The target is a DUF3870 domain-containing protein from Bacillota.

Target sequence: MKTLIVAGHARLPGGMAAKSLYETITITAEVDRKYGVIIEASCTLATEHARTYFSSLLKGYSLQDGLEEPLEEIRTRYLGKAGNALESALKDLYKQYQQVNS

Starting nanobody, numbered sequentially along the chain: QVQLVESGGGVVQTGDSLMLSCTVSGHLSDDNLLGWFRQTPRKQREFVAAISSEGDTTIYGNSVKGRFTVSRDNAKNMVYLRMNSLKPEDTAVYFCAVRDFSFPRSLSRKRFDYWGQGTQVTVSS

The predicted pose of the binder on its target:
Amino acid sequence: MKTLIVAGHARLPGGMAAKSLYETITITAEVDRKYGVIIEASCTLATEHARTYFSSLLKGYSLQDGLEEPLEEIRTRYLGKAGNALESALKDLYKQYQQVNS
Amino acid sequence: QVQLVESGGGVVQTGDSLMLSCTVSGHLSDDNLLGWFRQTPRKQREFVAAISSEGDTTIYGNSVKGRFTVSRDNAKNMVYLRMNSLKPEDTAVYFCAVRDFSFPRSLSRKRFDYWGQGTQVTVSS
């Protein structure tokens, strides 16, 4: 197979809720094996527009280049409470990517 | 040095098709990703499409997937963007770019290593 699915997870900050409501964010990315380039991405933001917009920030980026640019994209373009959680989930995803390619 | 020169931009109507070309010259390794970005005056540069040197990986931005096709001709050192079902929101300056995977990078670098000057595409409603 020429691609991998990698995933990362994080909890949303400040949120302890009723027993049924722990807010977490998952990011998934399909990456090309040879170059680590993100072909598709998604996350568990509540709306399709937000998920699609988030995906557009990552597509075409190579994980071999680290995370500085994609993290900056999130910081500058996502102005909600989930922004810190998105950054943390992406860092977790990168850790999983590194373990698979080590 | 790698040089990229875009061509094929112009003014078209909603629903039309247009093909952009990019000529790549200079020394480029066999391991690369050629791509297209677009820029409007009020927004940051948007990723449009990319294709790996072997042609086996293609990537499309969400706003263009299903309408645009990226391809390349390595014998001619060219990359193409065929744009179908054009919409007014596709109006932008389109840039060709390349990521050369033999080239060392720091974490603070741009997504792609070399960039063309851009070609204007305008889609009238």
């Amino acid at each position: 197979m020429k691609t991998l699915i990698v995933a990362g997870h994080a909890r949303l900050p400040g949120g302890m809720a009723a027993k049924s409501l722990y807010e977490t964010i998952t990011i998934t990315a399909e990456v090309d094996r040879k170059y680590g380039v993100i072909i598709e991405a998604s996350c568990t933001l509540a709306t399709e527009h937000a998920r699609t917009y988030f995906s557009s920030l990552l597509k075409g980026y190579s994980l071999q280049d680290g995370l500085e640019e994609p993290l900056e994209e999130i910081r500058t373009r996502y102005l909600g409470k989930a922004g810190n959680a998105l950054e943390s989930a992406l860092k977790d995803l990168y850790k999983q990517y590194q373990q698979v390619n080590s | 040095q790698v040089q990229l020169v875009e061509s094929g931009g112009g003014v078209v109507q909603t629903g039309d098709s247009l093909m952009l070309s990019c000529t790549v010259s200079g020394h480029l390794s066999d391991d690369n990703l050629l791509g297209w970005f677009r820029q409007t005056p009020r927004k940051q540069r948007e990723f449009v499409a990319a294709i790996s040197s072997e042609g086996d990986t293609t990537i499309y931005g969400n706003s263009v997937k299903g309408r645009f096709t990226v391809s390349r001709d390595n014998a001619k050192n060219m990359v193409y963007l065929r744009m179908n079902s054009l919409k007014p929101e596709d109006t932008a300056v389109y840039f060709c770019a390349v990521r050369d995977f033999s080239f060392p990078r720091s974490l603070s670098r741009k997504r792609f290593d070399y960039w063309g000057q851009g070609t204007q595409v305008t889609v009238s409603s």

Structures and binding outcomes alike come from computation, not from measurement.

## Mutant 1

Problem. Suppose the binder's CDR3 has R to G at position 99 and L to P at position 107. R99 forms a salt bridge with target D65; L107 has no steady contact. Would predicted binding be poorer?

Solution. Yes, far poorer, with no reliable pose. Glycine cannot keep the salt bridge, and proline may distort the loop, so either could be responsible.

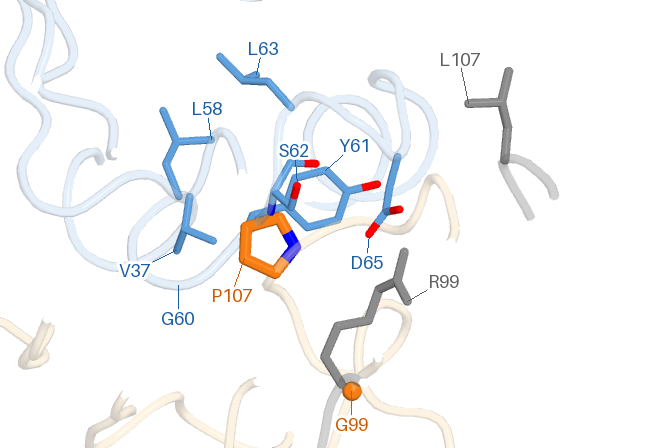
Mutations at 99 and 107 overlaid on the earlier pose near target S62 and D65, with old side chains gray, new ones orange and target residues blue. In every panel, a dashed line is a polar contact in that particular model; the discussion ignores those that don't recur across predictions.

## Mutant 2

Problem. CDR2 takes D to W at position 56, T to N at 57 and I to E at 59. D56 pairs with target K2, T57 contacts target D32 and I39, and I59 rests against target V37, I39, K59 and G60. Does predicted binding get worse or better?

Solution. Much worse, most likely, and the binder's placement is uncertain. Putting a charge against hydrophobic side chains is a plausible cost, as is losing the salt bridge.

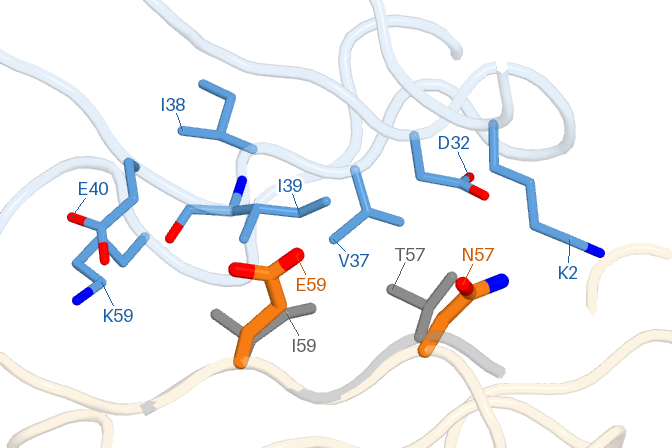
Mutations at 57 and 59 overlaid on the earlier pose near target D32, V37 and I39.

## Mutant 3

Problem. Binder T58 grazes target I39, and binder R109 grazes target E69. True or false: T to V at position 58 with R to G at position 109 strengthens predicted binding.

Solution. True, predicted binding improves, and both mutations enter the running best. V58 and G109 graze the same target residues as before, so the contacts do not explain the gain.

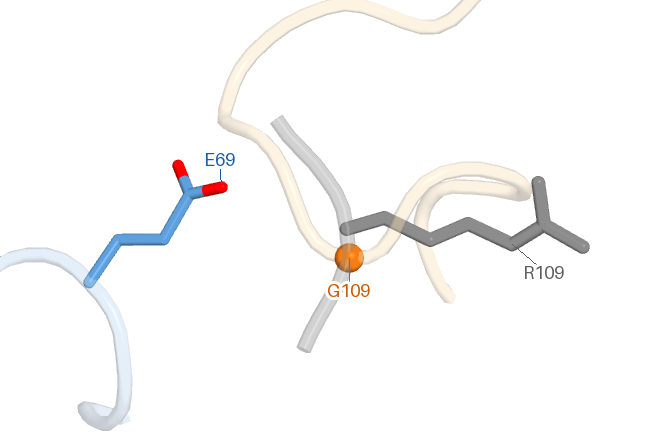
R to G at position 109, beside target E69.

## Mutant 4

Problem. In CDR2, S53 hydrogen-bonds to target Y35, and I59 lies against target V37, I39 and K59. Should S to T at position 53 with I to Y at position 59 be considered a gain-of-binding mutant?

Solution. No, it is predicted to lose binding heavily, and no dependable pose emerges. Tyrosine may be too bulky for the space isoleucine fills, though threonine's extra methyl could also interfere.

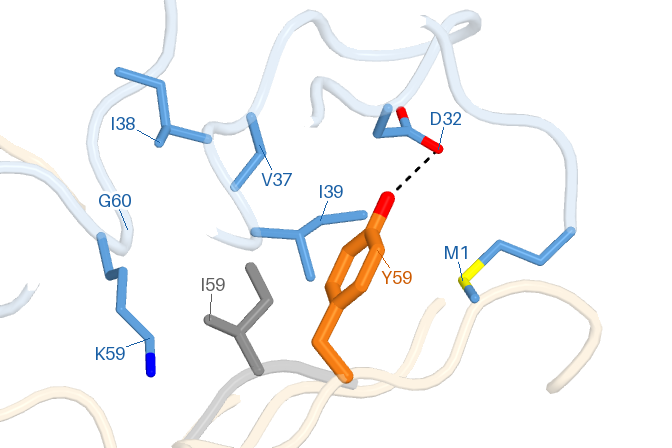
I to Y at position 59, among target V37, I39 and K59.

## Mutant 5

Problem. In CDR3, R105 hydrogen-bonds to the backbone of target D65. R111 lies on target G60 and Y61, with a backbone hydrogen bond to target E69. Relative to the running best, would R to S at position 105 with R to V at 111 be expected to raise or lower binding?

Solution. Lower it sharply, most likely, leaving the pose unresolved. The short replacements probably cannot reach as far as the arginines do.

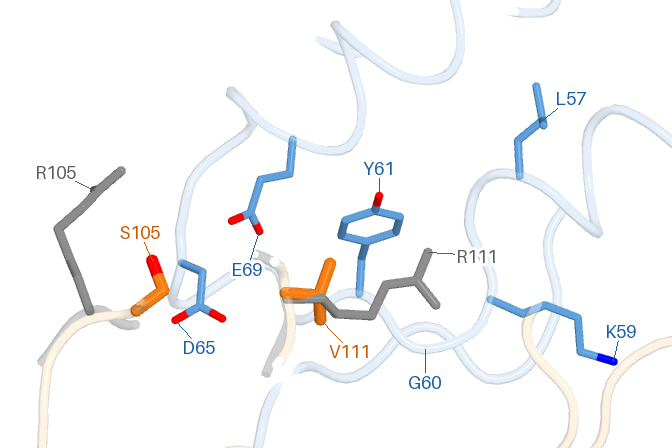
Mutations at 105 and 111, near target Y61, D65 and E69.

## Mutant 6

Problem. Suppose the binder carries D to E at position 31 and R to Y at both 105 and 111. D31, in CDR1, pairs with target K34 and hydrogen-bonds to target Y35; the arginines contact target D65, G60, Y61 and E69. Would it be a poorer binder?

Solution. Yes, a far poorer one is predicted, without a trustworthy pose. Position 31 keeps its charge, which casts suspicion on the rigid, neutral tyrosines without isolating them.

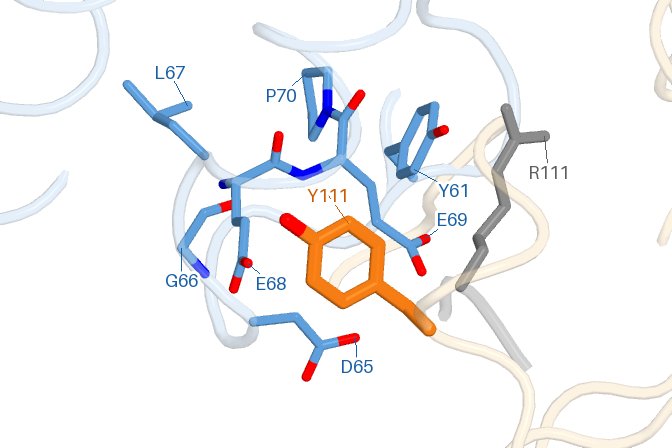
R to Y at position 111 overlaid on the earlier pose near target Y61 and E69.

## Mutant 7

Problem. Binder D31 and E54 both form salt bridges with target K34, while binder K110 brushes target E69. Does predicted binding get worse or better with D to N at position 31, E to V at 54 and K to G at 110?

Solution. Worse, most likely. N31 still hydrogen-bonds to target K34 and touches Y35, but V54 has no steady contact and G110 only glancing ones. Binder R111 also loses its backbone bond to target E69. Removing both acidic partners of the lysine is a likely cause.

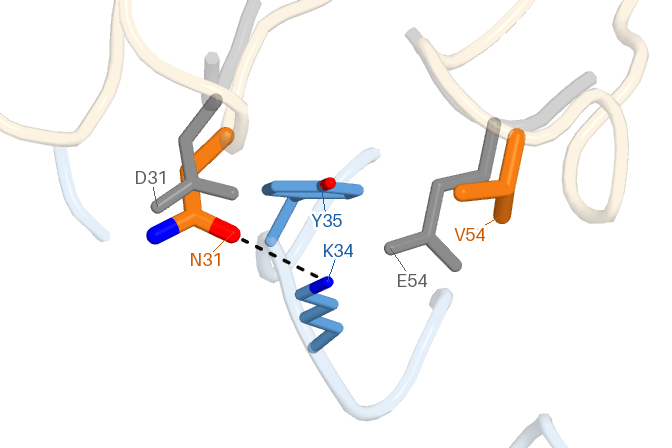
Mutations at 31 and 54, beside target K34 and Y35.

## Mutant 8

Problem. Binder S52 skims target Y35, T57 contacts target D32 and I39, and R111 meets target G60, Y61 and E69. True or false: S to Y at position 52, T to H at 57 and R to Y at 111 together strengthen binding.

Solution. False; predicted binding gets much weaker, with no clear placement. Three new rings may crowd the interface, but their effects cannot be separated.

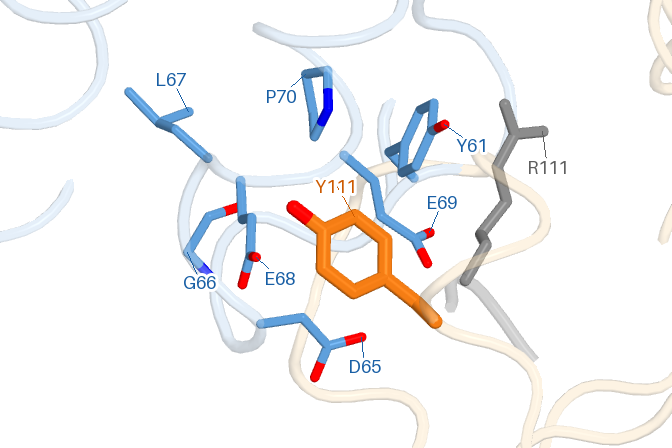
R to Y at position 111 overlaid on the earlier pose near target Y61, D65 and E69.

## Mutant 9

Problem. Binder K110 lightly touches target E69, and neighboring R111 lies across target G60 and Y61. Should K to S at position 110 with R to V at position 111 count as a gain-of-binding mutant?

Solution. No, the predicted loss is large. Both new residues make backbone hydrogen bonds to target E69, and V111 still touches target Y61, but its contact with G60 is gone. This suggests that backbone bonding cannot replace arginine's long, charged side chain, although losing the lysine may matter too.

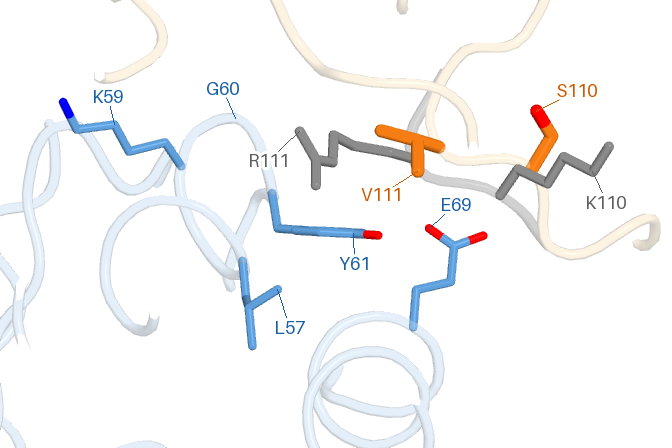
Mutations at 110 and 111, near target G60, Y61 and E69.

## Mutant 10

Problem. Binder F101 rests on target Y35 and S62, while D56 and F112 only graze target K2 and G60, respectively. Would D to N at position 56, F to W at 101 and F to V at 112 be expected to raise or lower binding relative to the running best?

Solution. Raise it, most likely, and all three join the running best. W101 keeps the old contacts, reaches target V37 and hydrogen-bonds to target Q64. N56 remains peripheral, and V112 has no steady contact. Binder E54 now leans on target Y35, while binder D31 loses its hydrogen bond to that tyrosine. Tryptophan's larger ring and NH donor offer the likeliest explanation, though that mutation is not tested alone.

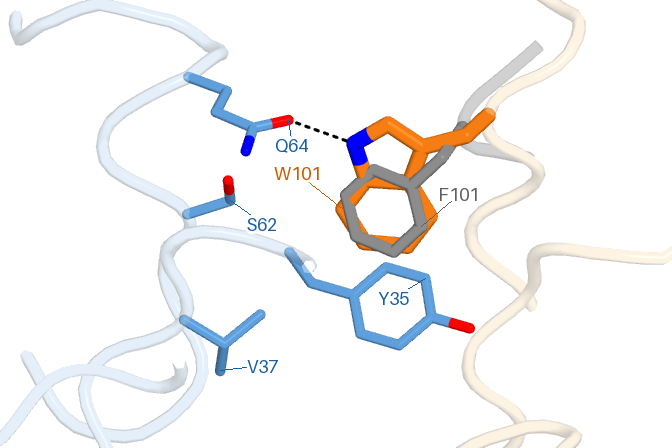
F to W at position 101, among target Y35, V37, S62 and Q64.

## Mutant 11

Problem. Suppose the binder has T to D at position 57 and R to V at position 111. T57 hydrogen-bonds to target D32 and touches I39; R111 now bonds to the backbone of target G60 and lies along Y61 and E69. Would predicted binding be poorer?

Solution. Yes, far poorer, with no settled pose. Aspartate probably repels target D32, and valine's side chain cannot form hydrogen bonds.

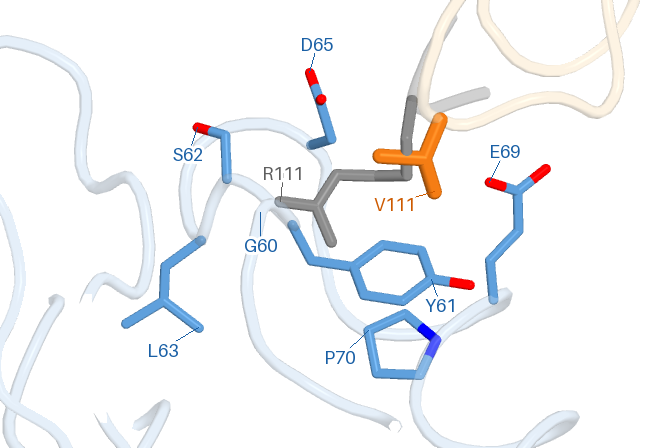
R to V at position 111, near target G60, Y61 and E69.

## Mutant 12

Problem. CDR3 takes R to Q at position 105, L to D at 107 and S to R at 108. R105 just brushes target D65, and the others make no lasting contact. Does predicted binding get worse or better?

Solution. Much worse, most likely, and the pose is uncertain. Direct contacts do not explain this; the mutations might alter the loop's shape.

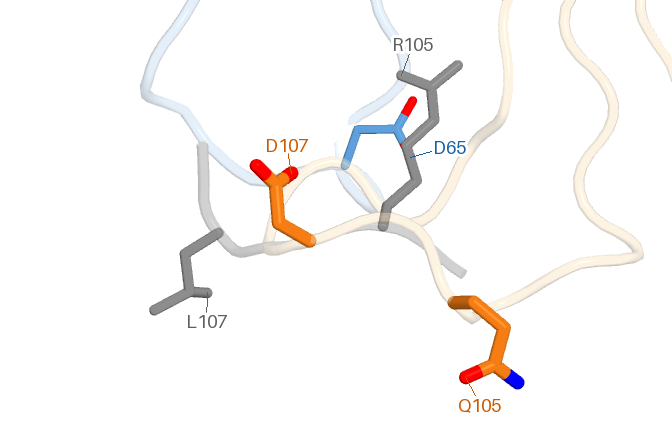
Mutations at 105 and 107 overlaid on the earlier pose near target D65.

## Mutant 13

Problem. Binder I59 sits against target V37, I39 and K59, whereas binder S108 has no steady partner. True or false: I to N at position 59 with S to N at position 108 strengthens binding.

Solution. False; predicted binding weakens greatly, and no reliable pose remains. A polar amide probably suits the target's hydrophobic patch poorly, though the mutation at 108 may contribute.

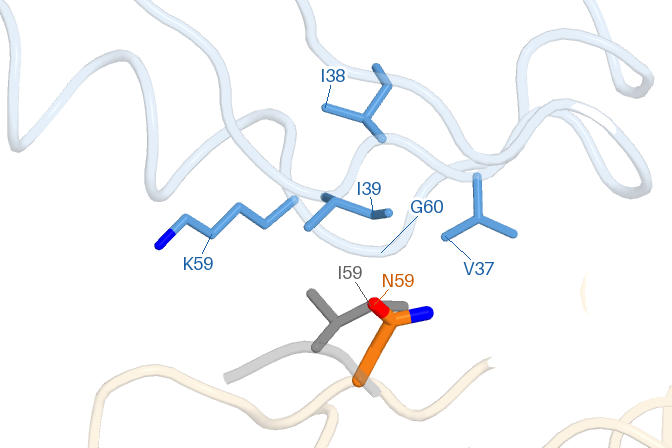
I to N at position 59, beside target V37, I39 and K59.

## Mutant 14

Problem. Binder T57 hydrogen-bonds to target D32 and nestles against it and I39; binder L107 has no steady contact. Is T to S at position 57 with L to F at position 107 a gain-of-binding mutant?

Solution. No, it is predicted to lose much of its binding. S57 keeps the hydrogen bond but loses the packing, and F107 finds no partner. At target Y35, binder D31 regains its hydrogen bond and binder E54 loses its packing. Threonine's methyl group appears to matter, although F107 could act indirectly through CDR3.

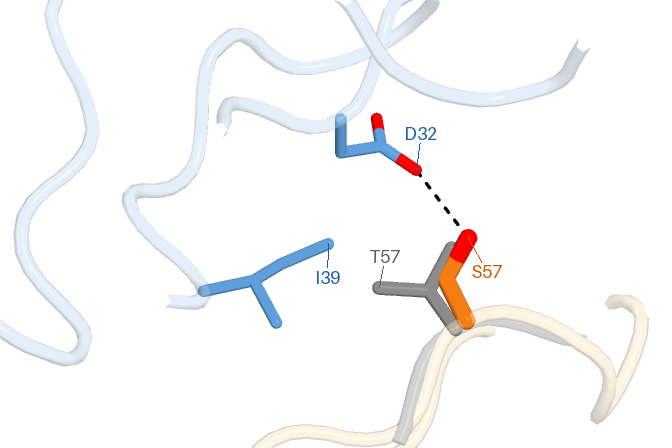
T to S at position 57, beside target D32 and I39.

## Mutant 15

Problem. Binder R99 pairs with target D65, R105 grazes it, and R111 engages target G60, Y61 and E69. Against the running best, would R to L at position 99, R to Y at 105 and R to S at 111 be expected to raise or lower binding?

Solution. Lower it greatly, most likely, with no convincing pose. Removing three positive charges probably weakens CDR3's attraction to this acidic stretch of the target.

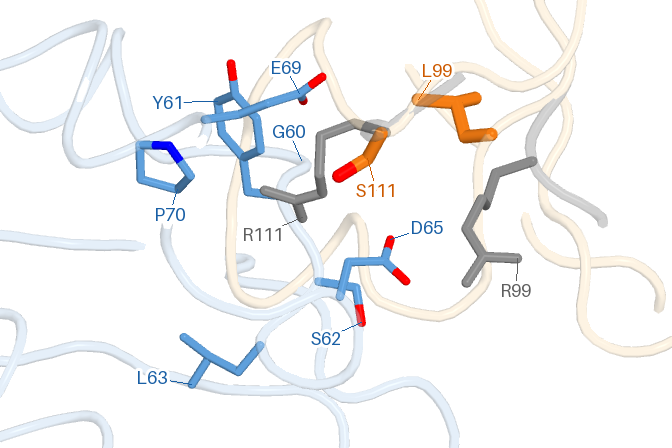
Mutations at 99 and 111 overlaid on the earlier pose near target Y61, D65 and E69.

## Mutant 16

Problem. Suppose the binder carries I to L at position 59 and R to K at position 99. I59 touches target V37, I39 and K59, and R99 forms the salt bridge with target D65. Would it be a poorer binder?

Solution. Yes, far poorer in the prediction. K99 keeps the salt bridge, and L59 keeps target V37 and I39 but loses target K59. Binder F47, T57 and N62 lose contacts with target G60, I39 and S55, respectively, while T57 gains one with target M1 and R111 gains some with target G60 and Y61. Even these conservative mutations seem to shift the fit, though neither can be singled out.

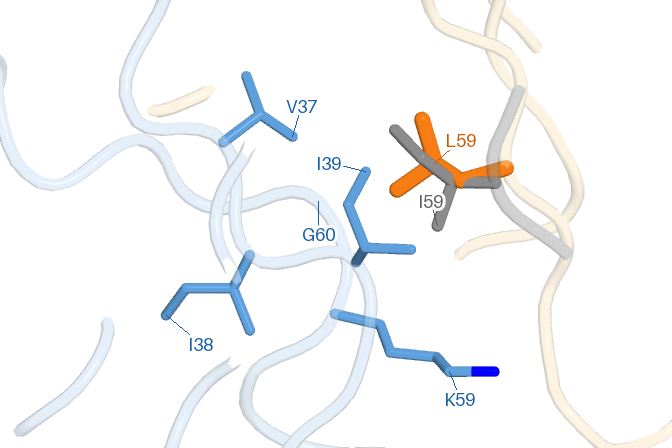
I to L at position 59, among target V37, I39 and K59.

## Mutant 17

Problem. Binder D31 contacts target K34 and Y35, I59 covers target V37, I39 and K59, and R111 meets target G60, Y61 and E69. Does predicted binding get worse or better with D to G at position 31, I to L at 59 and R to N at 111?

Solution. Far worse, most likely, and the binder cannot be placed reliably. The mutations probably disturb contacts in all three CDRs at once.

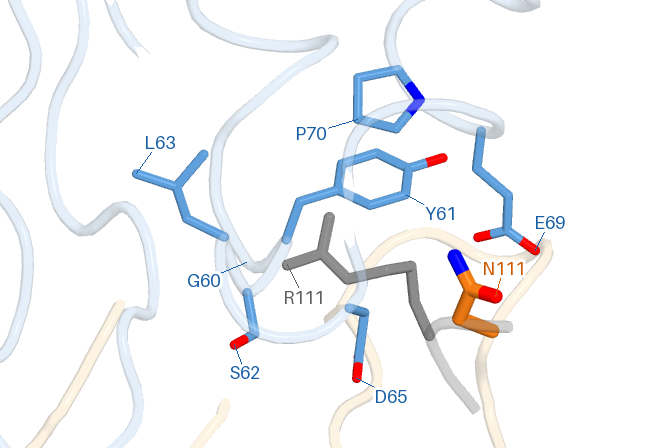
R to N at position 111 overlaid on the earlier pose near target G60, Y61 and E69.

## Mutant 18

Problem. Binder N32 skims target Y35, G109 has no steady contact, and R111 contacts target G60, Y61 and E69. True or false: N to V at position 32, G to K at 109 and R to L at 111 together strengthen binding.

Solution. False; predicted binding is much weaker, with no dependable pose. Leucine lacks arginine's charge and hydrogen-bond donors, and replacing glycine may restrict the loop; either could contribute.

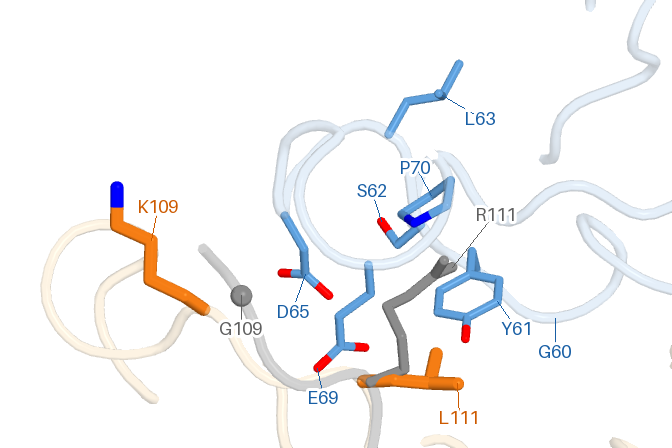
Mutations at 109 and 111, near target G60, Y61 and E69.

## What the target wants

The best design overall combines mutants 3 and 10: D to N at position 56, T to V at 58, F to W at 101, R to G at 109 and F to V at 112. It is predicted to bind far better than the start, with a confidently modelled interface.

Final sequence: QVQLVESGGGVVQTGDSLMLSCTVSGHLSDDNLLGWFRQTPRKQREFVAAISSEGNTVIYGNSVKGRFTVSRDNAKNMVYLRMNSLKPEDTAVYFCAVRDWSFPRSLSGKRVDYWGQGTQVTVSS

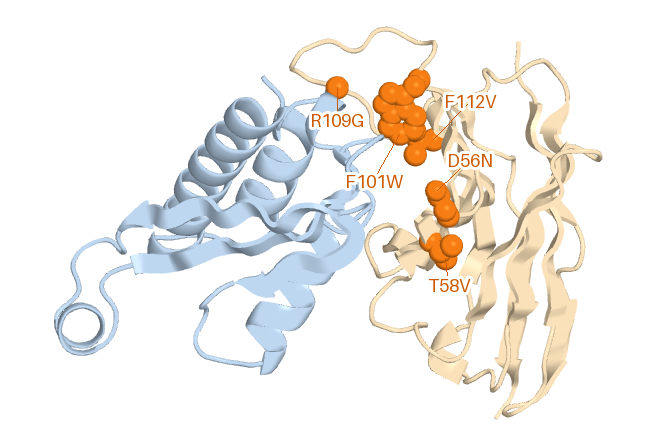
The final complex, with the target pale blue, the binder pale orange and side chains that differ from the start as orange spheres.

The predictions favor a close fit on the target's strand residues V37 and I39, with isoleucine at binder position 59 and threonine at 57, which also hydrogen-bonds to target D32. They favor tryptophan at 101 against target Y35 and Q64, acidic residues at 31 and 54 for target K34, arginine at 99 for target D65, and arginine at 111 along target G60, Y61 and E69. Binder framework residues Q44, F47, Y60, N62 and K65 add contacts whose importance is untested.

The predictions disfavor polar, bulkier or differently branched replacements at 59, replacing threonine 57 or arginine 111, and removing the salt bridges to target K34 and D65. Binder positions 105 to 108 also deserve caution despite their sparse contacts. Because every mutant combines mutations, each single-position preference remains an inference.